Q: What is the target, and where is the site?

A: It is a bacterial lipoyl-binding domain-containing protein, possibly just one domain of it. The site spans several strands and adjoining loops, mixing charged side chains with aromatic and aliphatic ones.

Q: The target sequence is: MAYITMAAMYPTMTSGKVDEFLVDIGDTIKKGMPVAEIVAEGYFTLISEYTGTIKEIYVGEGEYVEVDTPIIEIEEEEGE

The starting binder is an antibody Fv: VH: EVQLQESGAELMKPGASVKISCKATGYTGEVFIFEWIKQRPGHSLEWIGEIYVGSGKTYYNEKVKGKVTFTADASSNTAYMQLSSLTSEDSAVYYCARPEPKIEYWGQGTTLTVSS VL: DIELTQSPATLSVTPGDSVSLSCRASQSVGYFLHWYQQKSHESPRLLIKYASIRLSGIPSRFSGSGSGTDFTLSINSVETEDFGVYFCQQDLQLPLTFGGGTKLDIK

Predicted starting complex, target first:
Amino acid sequence: MAYITMAAMYPTMTSGKVDEFLVDIGDTIKKGMPVAEIVAEGYFTLISEYTGTIKEIYVGEGEYVEVDTPIIEIEEEEGE
Amino acid sequence: EVQLQESGAELMKPGASVKISCKATGYTGEVFIFEWIKQRPGHSLEWIGEIYVGSGKTYYNEKVKGKVTFTADASSNTAYMQLSSLTSEDSAVYYCARPEPKIEYWGQGTTLTVSS
Amino acid sequence: DIELTQSPATLSVTPGDSVSLSCRASQSVGYFLHWYQQKSHESPRLLIKYASIRLSGIPSRFSGSGSGTDFTLSINSVETEDFGVYFCQQDLQLPLTFGGGTKLDIK
Repeated sequence: MAYITMAAMYPTMTSGKVDEFLVDIGDTIKKGMPVAEIVAEGYFTLISEYTGTIKEIYVGEGEYVEVDTPIIEIEEEEGE
Repeated sequence: EVQLQESGAELMKPGASVKISCKATGYTGEVFIFEWIKQRPGHSLEWIGEIYVGSGKTYYNEKVKGKVTFTADASSNTAYMQLSSLTSEDSAVYYCARPEPKIEYWGQGTTLTVSS
Repeated sequence: DIELTQSPATLSVTPGDSVSLSCRASQSVGYFLHWYQQKSHESPRLLIKYASIRLSGIPSRFSGSGSGTDFTLSINSVETEDFGVYFCQQDLQLPLTFGGGTKLDIK
């Protein structure tokens, strides 16, 4: 199990809003793929650090999330 | 929804200055950014730069530094681009656009003609 | 600056043909590559973001693929409304840059 968290897009960031998810539960993703658009001081793109399958999405579009909060659960590719 | 209305076509002489406006109507999110893009006849699109209306931050393509100045009026949701010391190479269609979050909403374009 | 090279420059096809348009970046842009369509006397229209994500309202005959430096826009069974110029654009780093375009002409 791996988790994509709200990444700090600049040194002073404490939270961001998920503007749009670019992936759905059940999607297969590769490391480096974009997974969400984030609004903070500007627009930022959250990318996956993992290759695998989206198992769960913990937050909704429009929600503000603190930095380091888990947003997406990934089943890393080892067989599915 | 979001609409961008640019000022009308301009016919200018070399050496003059011009100010092109872009008024946004519709949804106003937390981040207001205006992009400016140039297209010369028979050429591709060229990014000129952007302005963040709330903070006033500007980012210019290095190739147009000293030629272009962005300003904005947050109360009227209007962005401005001033071009100075016009030459025939400035003849082009100038688009304003807004990222939401990718550049999706475009103005109708402002045609600038600088007499040769 | 990241240069985007599009090929071919012009593509003449009969409606119903399937085509592929190429965009090559001078250095990796990851997935930060987007495709626009521009018809005569119109503003550009965003078709595909992040190499492969079709925007709402874009017909399914349009698809995109690729990552890094090599990208493809595919149009399956071209329709007469598809002619125009297609541009790729990267936003991995400033300045934002566009490719030179591929003109799709209906034969």

How should I read the results?

A: Every structure here is a model, and every verdict on binding is computed from it rather than measured. HC and LC mark the binder's heavy and light chains, each numbered sequentially rather than by an antibody scheme. Each round is compared with the reference, the best design so far.

Q: The first change is HC K102V, in CDR-H3, where the lysine only grazes target Glu37 and Thr45. What happens?

A: The calculation strongly disfavors it, and no reliable pose emerges. The positive charge may help near Glu37, but such faint contacts hardly explain so large a drop.

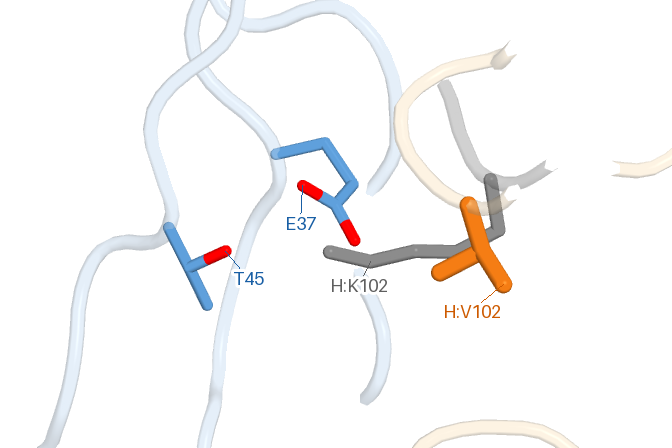
HC K102V laid onto the reference pose near target Glu37 and Thr45, with the old side chain gray, the new one orange and target residues blue. These views use one predicted model apiece and draw its polar contacts as dashes; only those that persist from model to model count as bonds in the text.

Q: What about LC K49N with LC Y50I? Framework Lys49 forms a salt bridge with target Glu20. Tyr50, in CDR-L2, rests against target Leu22, Pro34, Glu37 and Thr45, hydrogen bonding to the last two.

A: The pair is predicted to be highly deleterious, with no dependable placement. Asparagine lacks the charge, and isoleucine lacks the ring and hydroxyl. Either loss could be responsible.

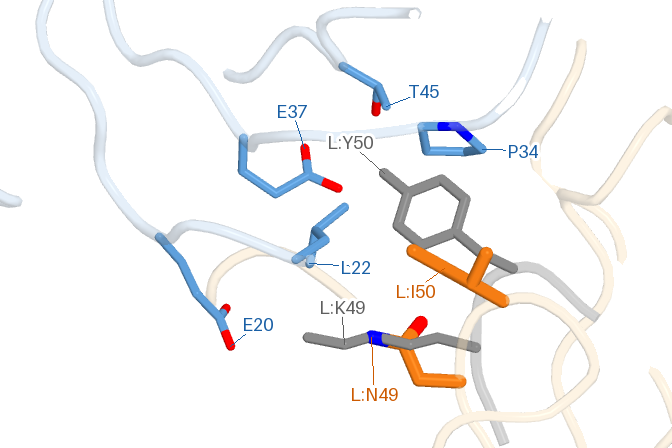
LC K49N and LC Y50I with target Glu20, Leu22, Pro34, Glu37 and Thr45.

Q: Next come HC E30D and LC Y31I. HC Glu30 hydrogen bonds to target Tyr64, while LC Tyr31 lies against target Gly32, Met33 and Pro34.

A: Together they are heavily disfavored by the calculation, and the pose becomes uncertain. Aspartate may be too short for the hydrogen bond, and isoleucine may cover the loop poorly, but the effects cannot be separated.

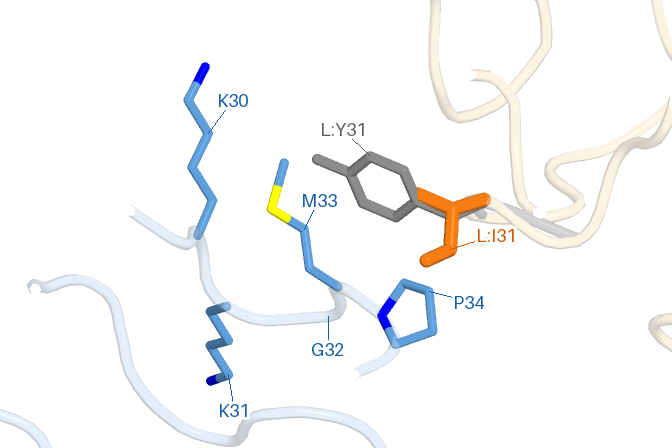
LC Y31I laid onto the reference pose beside the target loop from Lys30 to Pro34.

Q: LC Phe32, in CDR-L1, contacts target Thr45 and Ile47. How does LC F32Y fare?

A: It is predicted to be strongly deleterious, and the complex cannot be modeled with confidence. Tyrosine adds only a hydroxyl, so this largely nonpolar patch may have no room or partner for a polar tip.

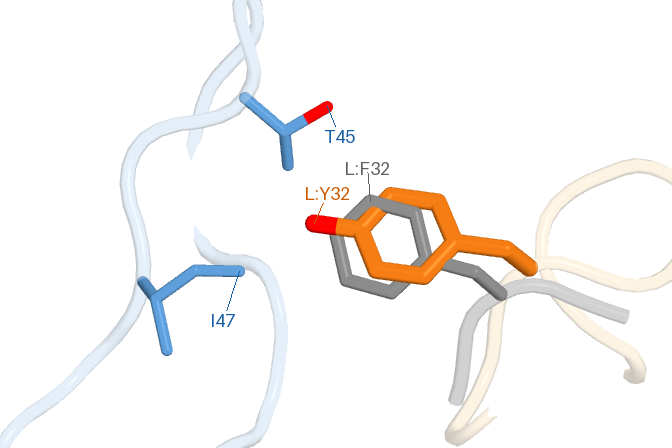
LC F32Y beside target Thr45 and Ile47.

Q: And LC I53T, where the CDR-L2 isoleucine leans on target Leu22?

A: This is sharply disfavored by the calculation, with no trustworthy pose. Threonine keeps the branched shape but is smaller and more polar, probably a poor match for leucine.

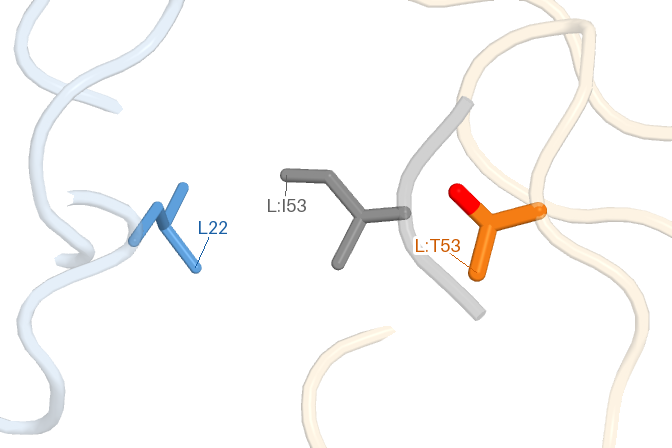
LC I53T next to target Leu22.

Q: LC Y31S alone replaces the tyrosine lying along target Gly32, Met33 and Pro34. What is the result?

A: The change is predicted to be very deleterious, leaving the placement unresolved. A flat ring suits a glycine and proline surface, and serine presumably cannot cover it despite keeping a hydroxyl.

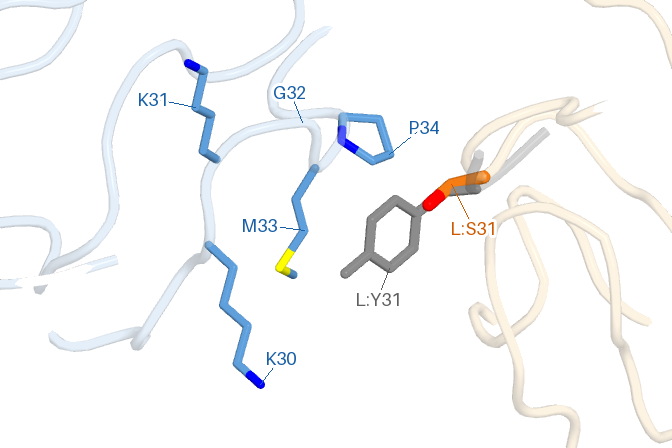
LC Y31S by target Gly32, Met33 and Pro34.

Q: HC Lys57, in CDR-H2, has no steady contact with the target. What does HC K57L do?

A: It is favored by the calculation and becomes the reference. The leucine makes no lasting contact either, but LC Lys49 gains a salt bridge with target Glu37. Any benefit seems indirect, perhaps a small shift in how the Fv sits.

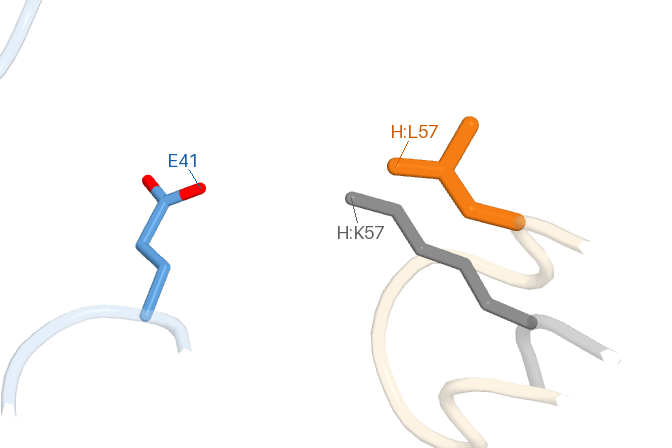
HC K57L with target Glu41.

Q: On that background, LC F32R replaces the ring touching target Thr45 and Ile47. How does it compare?

A: It is predicted to be severely deleterious, and no convincing pose is found. Tyrosine and arginine both bring polar groups here, which suggests this patch prefers a purely hydrophobic partner.

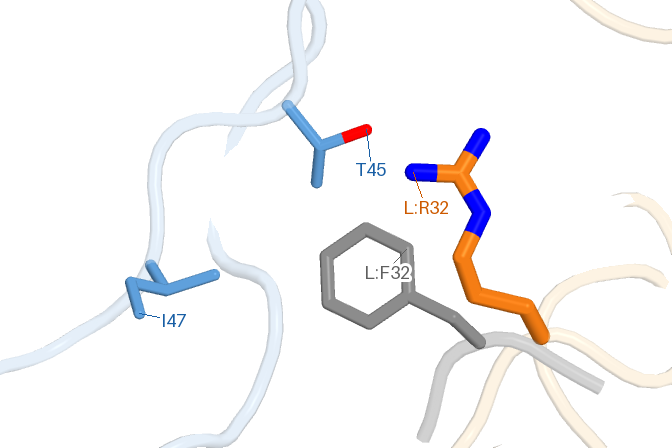
LC F32R against target Thr45 and Ile47.

Q: HC Phe32, in CDR-H1, makes no consistent target contact. What about HC F32N?

A: This change is predicted to be beneficial, so it joins HC K57L in the reference. The asparagine also stays clear of the target, and contacts do not explain the gain.

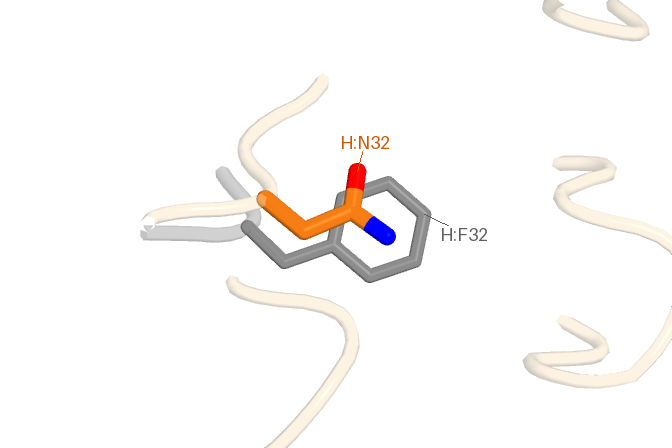
HC F32N, with no target residue close enough to be drawn.

Q: HC P101I alters a CDR-H3 proline that sits against target Glu37 and Tyr43. How does that go?

A: The calculation disfavors it. Isoleucine touches the same two residues, and HC Glu100 even gains a backbone hydrogen bond to target Tyr43. Proline's compact ring may hold the loop in a shape that matters more than the extra bond.

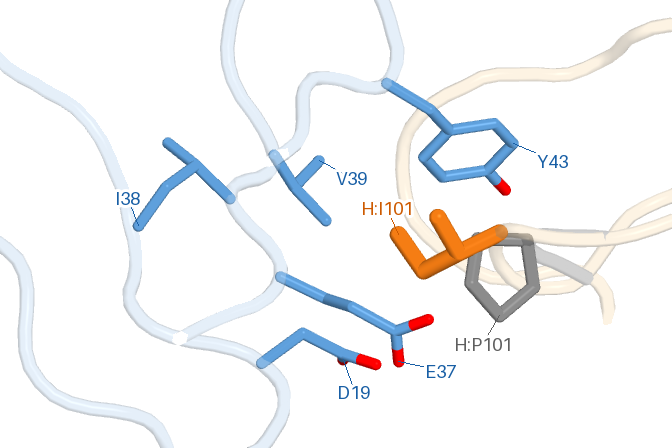
HC P101I among target Asp19, Glu37, Val39 and Tyr43.

Q: Now take HC P99Q with LC L92N. HC Pro99 contacts target Tyr43, while LC Leu92, in CDR-L3, has no stable contact.

A: The pair is predicted to be neutral, and the reference stays. The glutamine only brushes Tyr43, and the asparagine makes no steady contact. Neither original side chain appears essential, though opposing effects could cancel.

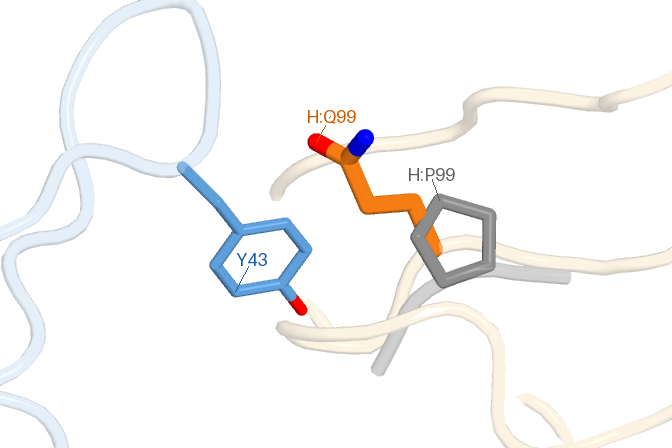
HC P99Q near target Tyr43.

Q: What of HC I33L with LC Y50Q? HC Ile33 just reaches target Tyr43. LC Tyr50 still contacts target Leu22, Pro34, Glu37 and Thr45, with its two hydrogen bonds.

A: These are strongly disfavored by the calculation, without a reliable pose. Glutamine can hydrogen bond but offers no aromatic face. Losing the tyrosine is a plausible cause, although neither of its replacements is tested alone.

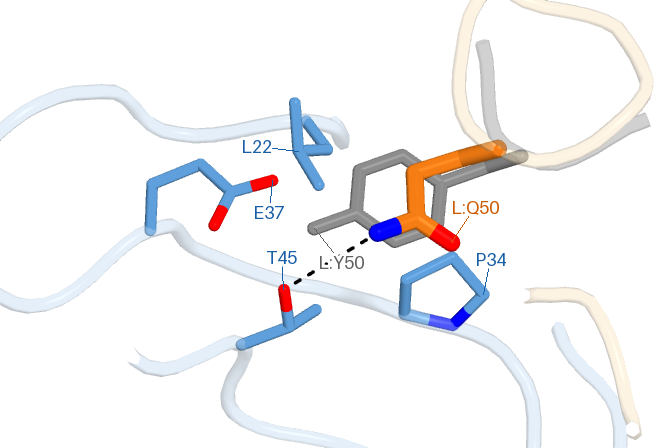
LC Y50Q with target Leu22, Pro34, Glu37 and Thr45.

Q: Another round combines HC P99R with HC K102V. The proline rests on target Tyr43, and the lysine skims target Glu37 and Thr45.

A: The combination is predicted to be beneficial, and both changes enter the reference. HC Arg99 only grazes Tyr43, as HC Val102 does Glu37. The gains lie nearby: HC Val31 adds contact with target Glu41 and a backbone hydrogen bond to Tyr43, and HC Glu100 settles against that tyrosine.

Arginine might replace the positive charge lost when HC K102V is made alone. However, the background also differs from the first round, so neither change can take the credit.

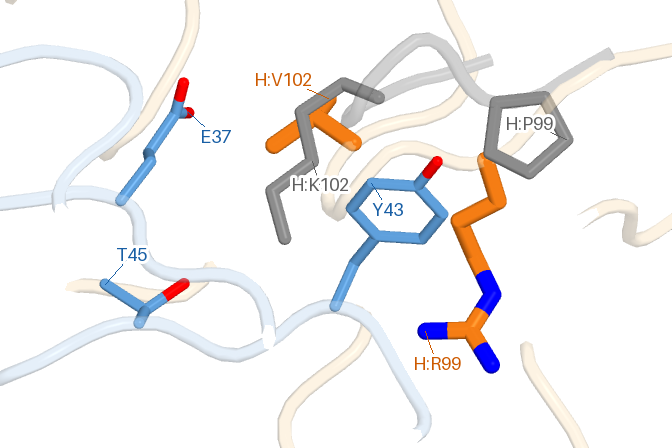
HC P99R and HC K102V near target Glu37, Tyr43 and Thr45.

Q: In this reference, HC Ile33 packs against target Tyr43. What does HC I33Y give?

A: It is disfavored by the calculation. The new tyrosine still contacts Tyr43, so the larger ring gains no new partner and may fit the space less well.

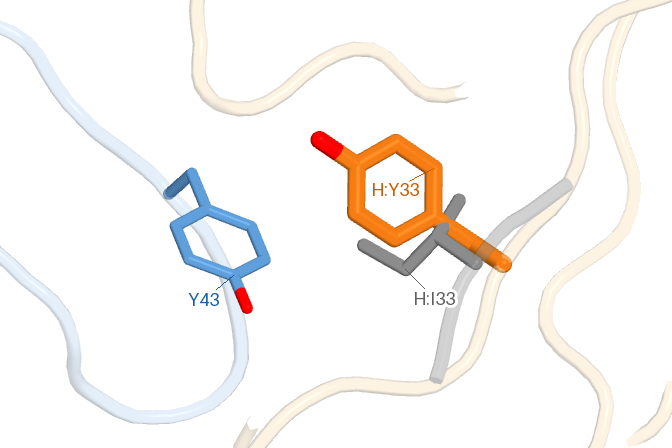
HC I33Y beside target Tyr43.

Q: HC Glu30 now touches target Lys17 and Val39, forms a salt bridge with Lys17 and hydrogen bonds to target Tyr64. It also lies near the like charge of target Asp19. What about HC E30N?

A: The change is predicted to be deleterious. Asparagine keeps only the bond to Tyr64. Losing the salt bridge and packing probably costs more than is saved by easing repulsion from Asp19.

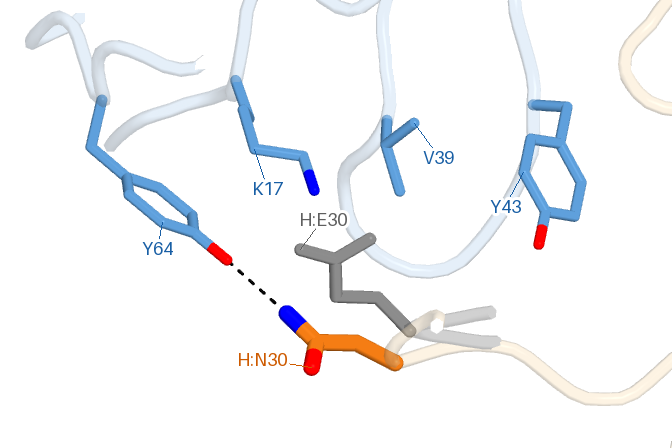
HC E30N with target Lys17, Val39, Tyr43 and Tyr64.

Q: HC Pro101 now contacts target Glu37, Tyr43 and Phe44. How does HC P101L fare?

A: The calculation disfavors it by a wide margin. Leucine keeps all three contacts, but HC Val31 loses target Glu41, HC Ile33 loses Tyr43, and HC Glu100 ends up near the like charge of target Asp19. As with isoleucine, a bulkier residue without proline's backbone constraint may unsettle the loop.

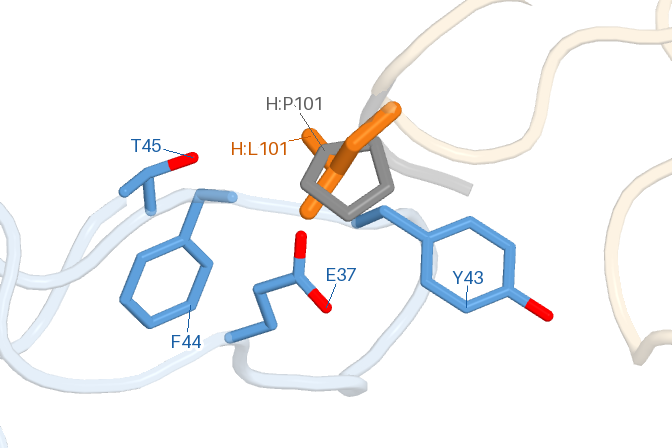
HC P101L against target Glu37, Tyr43, Phe44 and Thr45.

Q: Which design is best overall?

A: The one carrying HC F32N, K57L, P99R and K102V, with LC unchanged. It is predicted to bind far better than the start, with a confidently modeled interface. Its sequence is: VH: EVQLQESGAELMKPGASVKISCKATGYTGEVNIFEWIKQRPGHSLEWIGEIYVGSGLTYYNEKVKGKVTFTADASSNTAYMQLSSLTSEDSAVYYCARREPVIEYWGQGTTLTVSS VL: DIELTQSPATLSVTPGDSVSLSCRASQSVGYFLHWYQQKSHESPRLLIKYASIRLSGIPSRFSGSGSGTDFTLSINSVETEDFGVYFCQQDLQLPLTFGGGTKLDIK

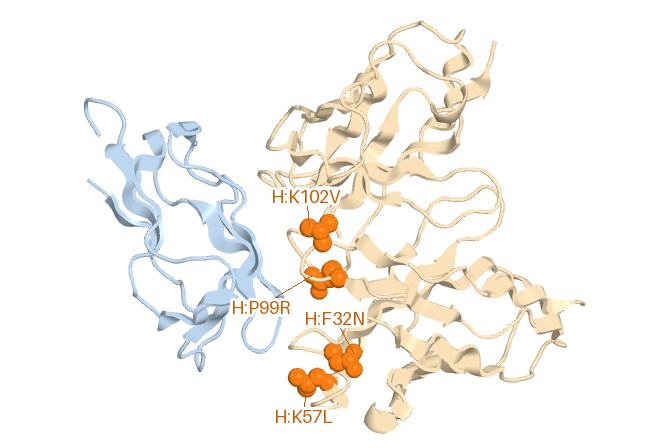
The final complex, with the target pale blue, the binder pale orange and side chains that differ from the start as orange spheres.

Q: So what does this target want from a binder?

A: On LC, the predictions favor aromatic and hydrophobic cover: Tyr31 over the target's Gly32 to Pro34 loop, Phe32 on target Thr45 and Ile47, and Ile53 on target Leu22. The best model also keeps LC Tyr50 hydrogen bonded to target Glu37 and Thr45, and LC Lys49 paired with target Glu20 and Glu37, though neither is tested alone.

On HC, they favor surrounding target Tyr43 with Val31, Ile33, Glu100 and Pro101, while Glu30 supplies a long acidic side chain for target Lys17 and Tyr64. They argue against shrinking the LC contacts or making them polar, putting a ring at HC position 33, neutralizing HC Glu30 or replacing HC Pro101 with a larger aliphatic residue. The predicted gains come from positions with little or no direct contact, leaving the main contact residues in place.